User: The target is a RelE/StbE family mRNA interferase toxin, from a type II toxin-antitoxin system of Verrucomicrobiota.

Target sequence: MSQATEIYSREFDSVFLKLPPRIRELVEAKIRDLGSHLADFPHRRLKGRSEYRLRAGDYRIIYEFDRARNILYLIAIGHRREVYR

Starting nanobody, numbered sequentially: EVQLQASGGGLVQAGGSLRLSCAASGRTSSIYAAAWFRQAPGKEREFVTAINWDNGITSYTDSVKGRFTISRDNAKNTVYLEMNSLKPEDTAVYYCATSSYWPGRGGWLDEFYDYWGQGTQVTVSS

Predicted starting complex, target first:
Amino acid sequence: MSQATEIYSREFDSVFLKLPPRIRELVEAKIRDLGSHLADFPHRRLKGRSEYRLRAGDYRIIYEFDRARNILYLIAIGHRREVYR
Amino acid sequence: EVQLQASGGGLVQAGGSLRLSCAASGRTSSIYAAAWFRQAPGKEREFVTAINWDNGITSYTDSVKGRFTISRDNAKNTVYLEMNSLKPEDTAVYYCATSSYWPGRGGWLDEFYDYWGQGTQVTVSS
């Protein structure tokens, strides 16, 4: 299965680019893994929303995806206590 | 909604230069990426270059690297394409486009761009 095309919102980048390098590497690895098997990934949908959640340590990545086009939309990222506010 | 107006096209001899402009109006605060695409007669529209609106990071298709330069002026809500060393193969309608996303590794796909200008014709004679 081919790697999904990743696209990033301004909101996602505003947090991601300021993360410590070790956390950025963890986040990148989690996103790459998700995108390597987008169709088979056990996606966890946010209750009452169209978006999904991916865990990376204490951080949560909010995303959407288009399975047919193999596209991964990175919507937001934040600390687990704050990203849902 | 973002409205885009591309201009600056024309007829130029091979080896010549042109500068395209694309003025954005409307909800311009939503712009996170701007790009130029081009479409030659009988061909599919293809990616040329993109710029991140906030940090200025650029991406170029291989055939234009070293010859074309994308830039933006956030105060004027305008993106530019400076084209040097033009070749007949560069002949196309050039379209500007914007997105509320930065496309990362996949920036070459036109489906990621939300708003499009009407295009401006560039013709390079041999």
């Amino acid at each position: 299965m081919s790697q999904a095309t990743e696209i990033y919102s301004r909101e996602f980048d505003s947090v991601f680019l300021k993360l410590p390098p070790r956390i950025r590497e963890l986040v990148e690895a989690k996103i790459r893994d998700l995108g390597s098997h987008l169709a088979d990934f056990p996606h966890r949908r946010l209750k009452g929303r169209s978006e999904y959640r991916l865990r990376a340590g204490d951080y949560r990545i909010i995303y959407e995806f288009d399975r047919a086009r193999n596209i991964l939309y990175l919507i937001a990222i934040g600390h687990r206590r704050e990203v849902y506010r | 909604e973002v409205q885009l107006q591309a201009s600056g096209g024309g007829l130029v001899q091979a080896g010549g230069s042109l500068r395209l402009s694309c003025a954005a109006s409307g909800r311009t605060s939503s712009i996170y990426a701007a790009a130029w695409f081009r479409q030659a007669p009988g061909k599919e529209r293809e990616f040329v270059t993109a710029i991140n609106w906030d940090n200025g990071i650029t991406s170029y298709t291989d055939s234009v690297k070293g010859r074309f330069t994308i830039s933006r002026d956030n105060a004027k809500n305008t993106v530019y394409l400076e084209m040097n060393s033009l070749k007949p193969e560069d002949t196309a309608v050039y379209y500007c486009a914007t997105s509320s996303y930065w496309p990362g590794r996949g920036g070459w796909l036109d489906e990621f761009y939300d708003y499009w200008g009407q295009g401006t014709q560039v013709t390079v004679s041999s």

Expert: All structures and binding effects discussed here are computed, not measured.

User: What does Y101H/P103R do in the binder's CDR3?

Expert: Computed binding goes down. Y101 lies against the target's I7, Y8, S9, Y73 and I75, while P103 only grazes target E6 and I7. The variant has no reliable pose. More polar side chains may suit this largely hydrophobic patch poorly, but the edits cannot be separated.

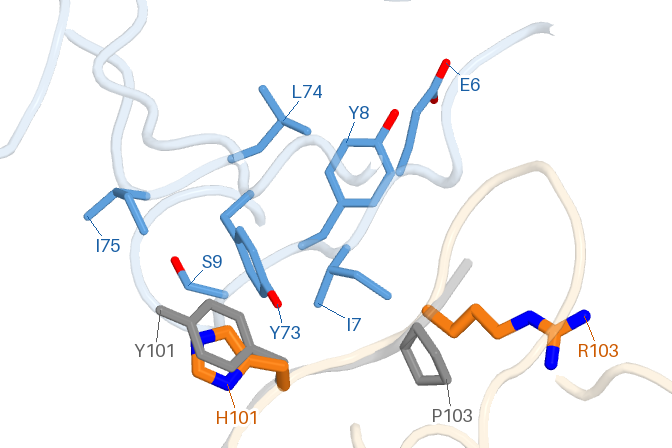
Y101H/P103R near target I7, Y8 and Y73, with old side chains gray, new ones orange and target residues blue. Here and below, any dashes link polar atoms that lie close in one sampled model; only those that persist from model to model count as bonds in the text.

User: And S29T/D54G, in CDR1 and CDR2?

Expert: Predicted affinity is lower. Both original residues hold the target's R10, S29 by a backbone hydrogen bond and D54 by packing and a salt bridge. The new pose is uncertain, though glycine's missing charge is a plausible cause.

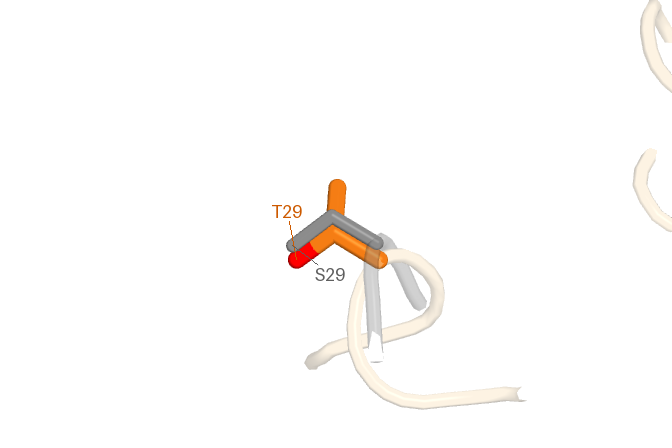
S29T, with no target residue close enough to draw.

User: How about I31T/Y32R/P103W?

Expert: The calculation disfavors it, and the pose is unresolved. In CDR1, I31 makes a backbone hydrogen bond to the target's R10, and Y32 rests on target S9, R10 and D13, hydrogen bonding to D13. Arginine might be repelled by R10, but either other edit could contribute.

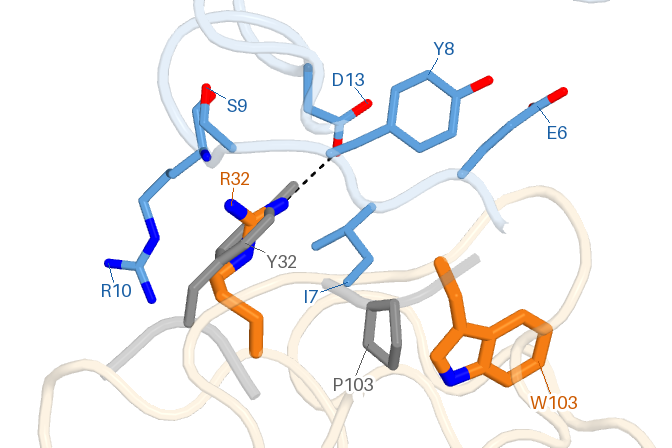
Y32R/P103W near target I7, R10 and D13.

User: What about Y32N alone?

Expert: It is predicted to bind more weakly, with no dependable pose. Asparagine can hydrogen bond, but probably lacks the ring's reach and surface for covering the target's S9, R10 and D13. The starting nanobody remains the running best.

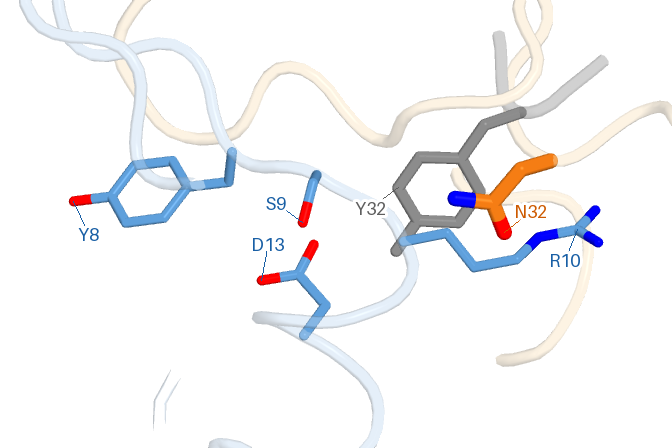
Y32N beside target S9, R10 and D13.

User: And P103V alone?

Expert: Computed binding goes up. Where proline only brushes the target's E6 and I7, valine packs against I7. A small branched hydrocarbon seems well matched to this nonpolar strand residue. This design becomes the running best.

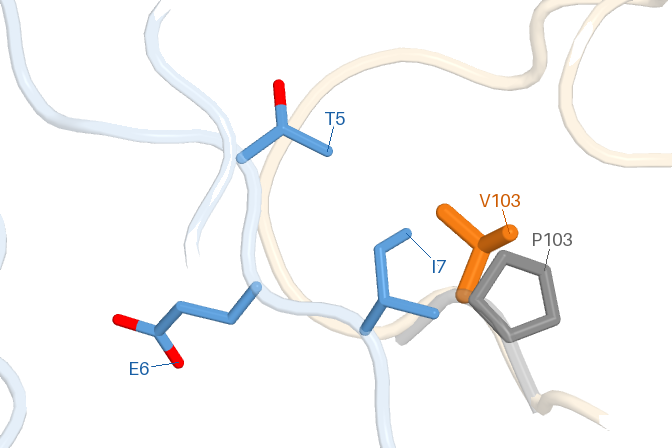
P103V beside target T5, E6 and I7.

User: With that carried forward, what does N55D/E111R do?

Expert: Predicted affinity is far lower, and the pose is uncertain. N55 in CDR2 hardly reaches the target's L17, whereas E111 in CDR3 forms a salt bridge with target R69. Turning that attraction into repulsion is the likelier cause, though N55D may contribute.

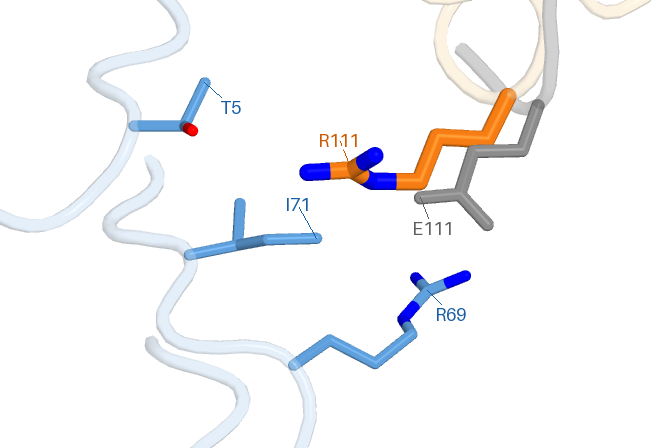
E111R, laid onto the earlier pose, near target T5, R69 and I71.

User: What about F112I in CDR3?

Expert: Computed binding is about the same. Phenylalanine covers the target's T5, I7 and I71, and isoleucine keeps only I7. The binder's L109 takes over T5 and I71, and its E111 packs against target R69, which may compensate. The edit is not kept.

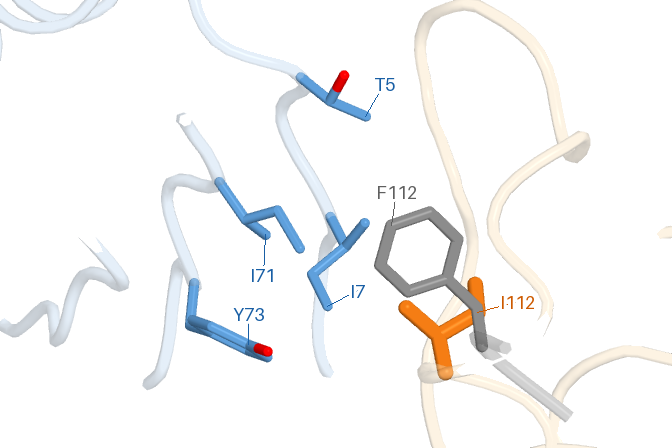
F112I near target T5, I7 and I71.

User: How does Y101L/G104R fare?

Expert: It is predicted to bind more tightly and becomes the running best. Leucine retains the target's I7, S9 and Y73 but gives up Y8. R104 keeps glycine's backbone hydrogen bond with target E6, adding packing on Y8 and a salt bridge to D13. Binder V103 loses its packing on I7. This comparison cannot assign the gain to either edit.

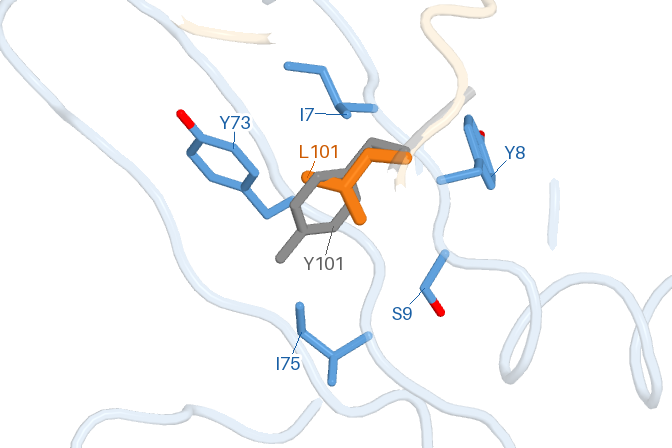
Y101L near target I7, S9 and Y73.

User: And D54E in CDR2?

Expert: Computed binding goes down sharply, although the salt bridge to the target's R10 survives. Binder L101 loses target Y73 and binder F112 loses target T5, while V103 regains I7. The longer side chain may shift the whole nanobody, but the contacts hardly explain so large a drop.

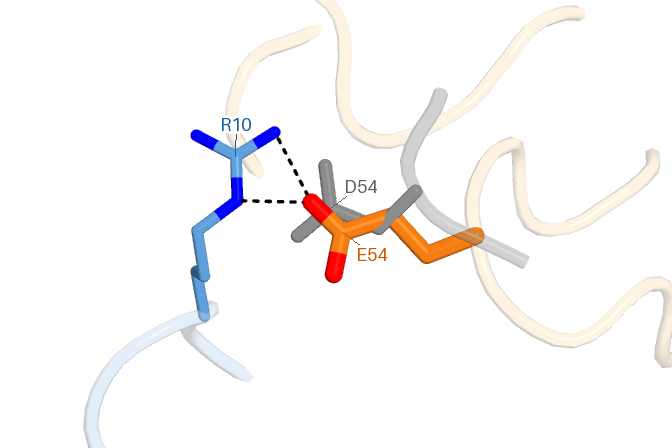
D54E beside target R10.

User: What does R104S/G107Y do in CDR3?

Expert: It is strongly disfavored by the calculation, with no reliable pose. Serine cannot reproduce arginine's contacts with the target's Y8 and D13. G107 makes a backbone hydrogen bond to target T5, and a bulky tyrosine might distort the loop there.

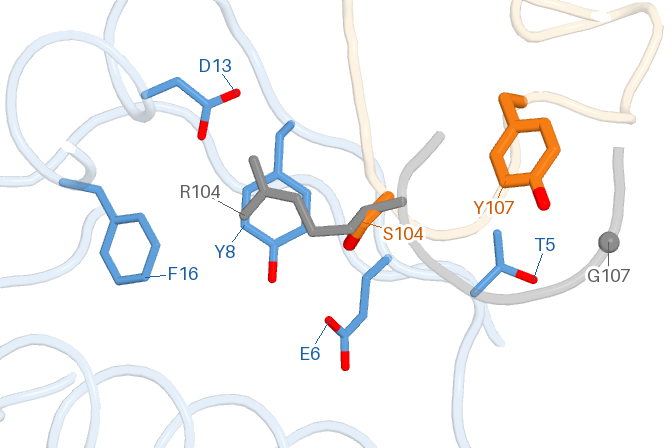
R104S/G107Y, laid onto the earlier pose, near target T5, Y8 and D13.

User: And W102I/R104F/G107N?

Expert: This is predicted to diminish binding greatly. All three original residues make backbone hydrogen bonds with a target strand: W102 with Y8, R104 with E6 and G107 with T5. The edits may upset that pairing, but with the pose uncertain, none can be singled out.

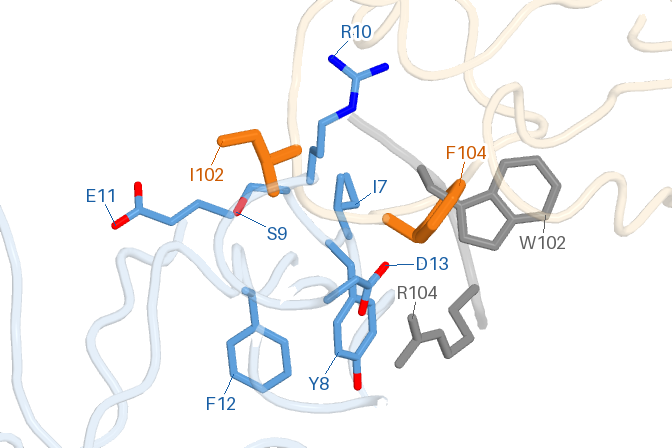
W102I/R104F, laid onto the earlier pose, near target Y8, R10 and D13.

User: What about G107P/F112V?

Expert: Predicted affinity is higher, making this the running best. Proline trades the backbone hydrogen bond to the target's T5 for packing against it. V112 keeps only target I7, while binder V103 regains I7 and binder L109 picks up target I71. Proline may also steady the loop, though neither edit is isolated.

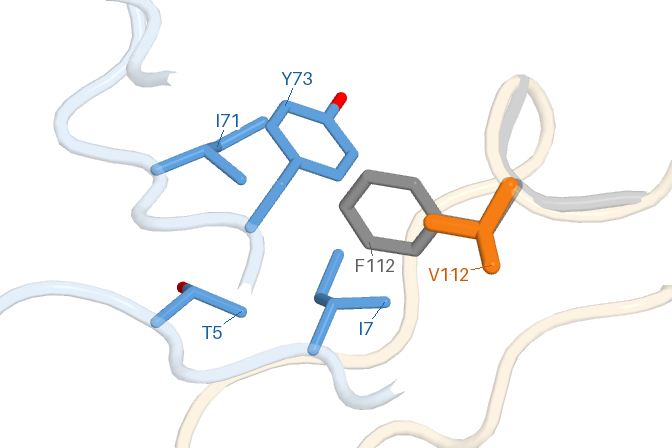
F112V near target T5, I7 and I71.

User: How about A33S/W108H/L109P?

Expert: It is predicted to boost binding and becomes the running best. Position 33 in CDR1 and position 108 in CDR3 have no lasting target contact before or after, and P109 only skims the target's I71, where leucine packs. The contacts do not explain the gain, which might come from loop shape.

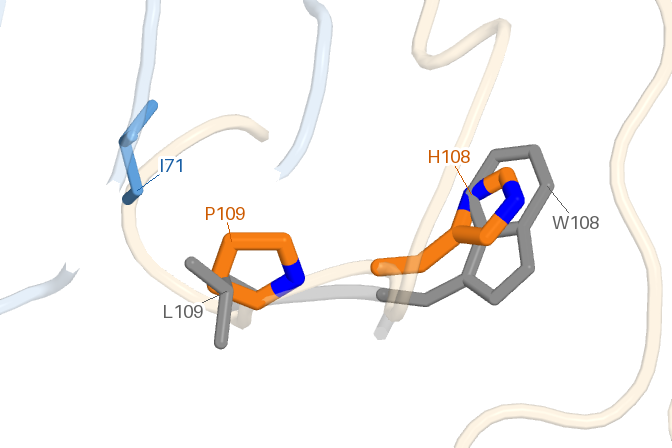
W108H/L109P near target I71.

User: What happens with R104G?

Expert: Computed binding is essentially unchanged, so the running best stands. Glycine keeps the backbone hydrogen bond with the target's E6 but loses Y8 and the D13 salt bridge. Binder V103 and R105 also stop packing on target I7 and R32, respectively. The arginine side chain thus appears dispensable here, and its loss alone may not explain the earlier drops.

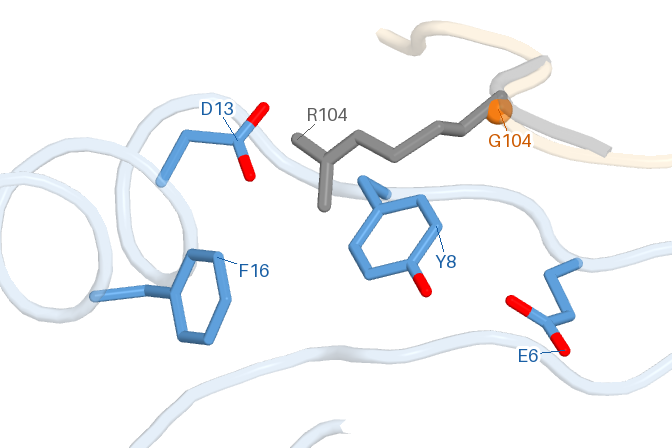
R104G near target E6, Y8 and D13.

User: And L101A/G106S in CDR3?

Expert: Predicted affinity falls steeply. Alanine keeps the target's I7 but loses S9 and Y73, and serine loses glycine's faint touch on target T5. Binder E111 loses its salt bridge to target R69, though binder R104 gains target F16. Alanine is probably too small for this patch, but serine could also strain the loop.

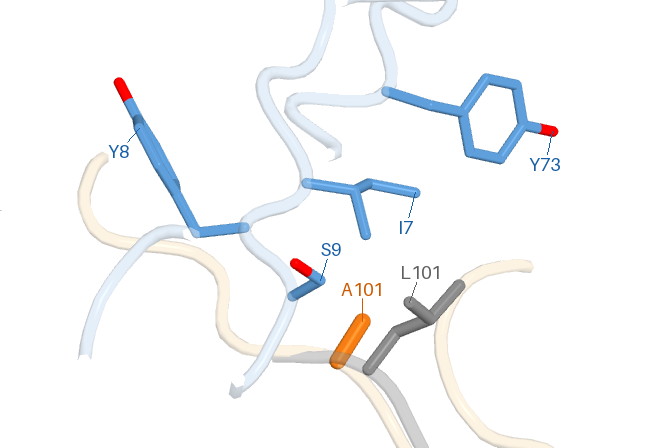
L101A near target I7, S9 and Y73.

User: What does S29D/Y32D/E111Q do?

Expert: It is predicted to bind far more weakly. D29 loses the backbone hydrogen bond to the target's R10. D32 forms a salt bridge with R10 but gives up target S9 and D13, and neutral Q111 loses the bridge to target R69. Binder L101 and V103 also shed packing, while binder R104 gains a bridge to target E28. The new charge pairs apparently cannot offset these losses.

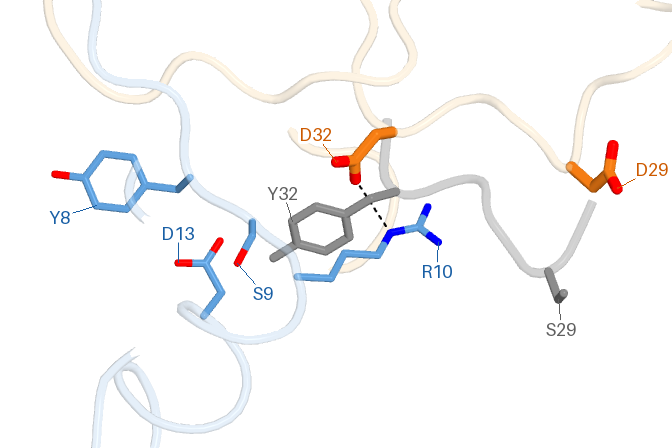
S29D/Y32D near target S9, R10 and D13.

User: How about V103I?

Expert: Predicted affinity stays about level, and valine is retained. Isoleucine packs on the target's T5 instead of I7. Binder P107 and P109 add contacts with T5, and binder R104 reaches target F16, but binder L101 loses target Y73. These gains and losses seem to cancel.

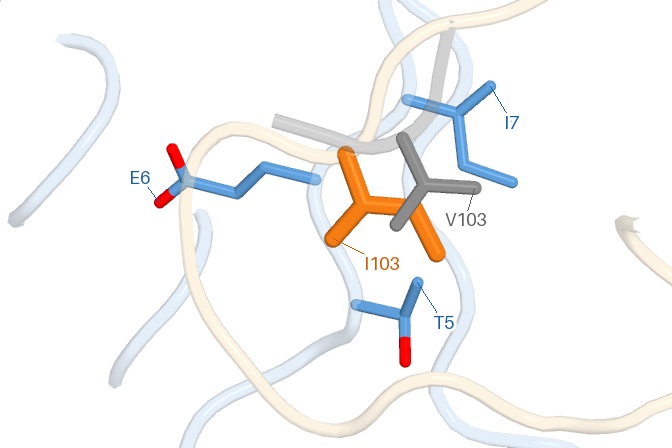
V103I beside target T5, E6 and I7.

User: And V103G/R104Y?

Expert: Computed binding goes down a long way, with no trustworthy pose. Glycine removes the side chain resting on the target's I7, and tyrosine cannot form a salt bridge with target D13. Since R104G is tolerated, a looser loop or a crowding ring is a likelier cause than the lost charge.

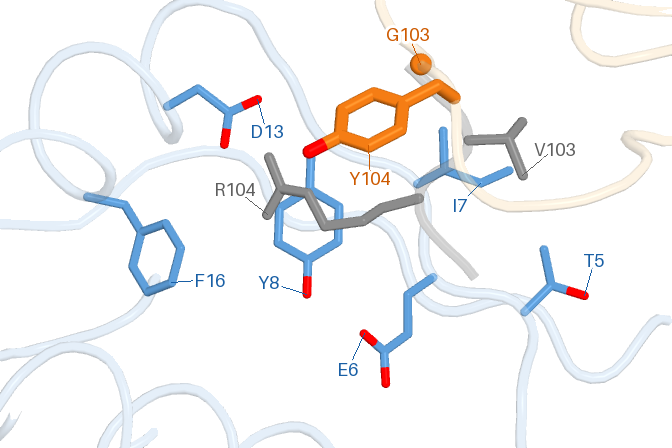
V103G/R104Y, laid onto the earlier pose, near target I7, Y8 and D13.

User: Which design is best overall, and what does this target want from a binder?

Expert: The best carries A33S/Y101L/P103V/G104R/G107P/W108H/L109P/F112V. It has a confidently modelled interface and is predicted to bind far more tightly than the starting nanobody.

Final sequence: EVQLQASGGGLVQAGGSLRLSCAASGRTSSIYSAAWFRQAPGKEREFVTAINWDNGITSYTDSVKGRFTISRDNAKNTVYLEMNSLKPEDTAVYYCATSSLWVRRGPHPDEVYDYWGQGTQVTVSS

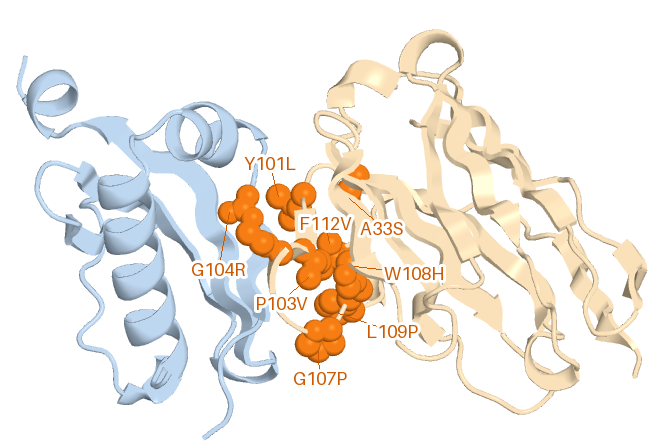
The whole final complex, with the target pale blue, the binder pale orange and side chains that differ from the start as orange spheres.

The predictions favor a CDR3 that runs along the target's strand, with binder residues 102, 104 and 105 pairing backbone to backbone with target Y8 and E6. Around the target's I7 they favor moderately sized hydrophobic side chains: leucine at 101, which also reaches target Y73, valine or isoleucine at 103, and valine at 112. Position 104 accepts arginine or glycine. Prolines at 107 and 109 belong to favored combinations, though their individual effects are unknown.

At the target's R10, the predictions favor the binder's aspartate at 54 and tyrosine at 32, supported by backbone hydrogen bonds from S29 and I31. Opposite target R69, they favor keeping glutamate at 111.

They argue against lengthening the binder's D54 or replacing Y32 with a small polar residue. Less certainly, because these edits come in combinations, they also disfavor shrinking 101 to alanine or 103 to glycine, placing aromatic rings at 104 or 107, and removing or reversing the charge at 111.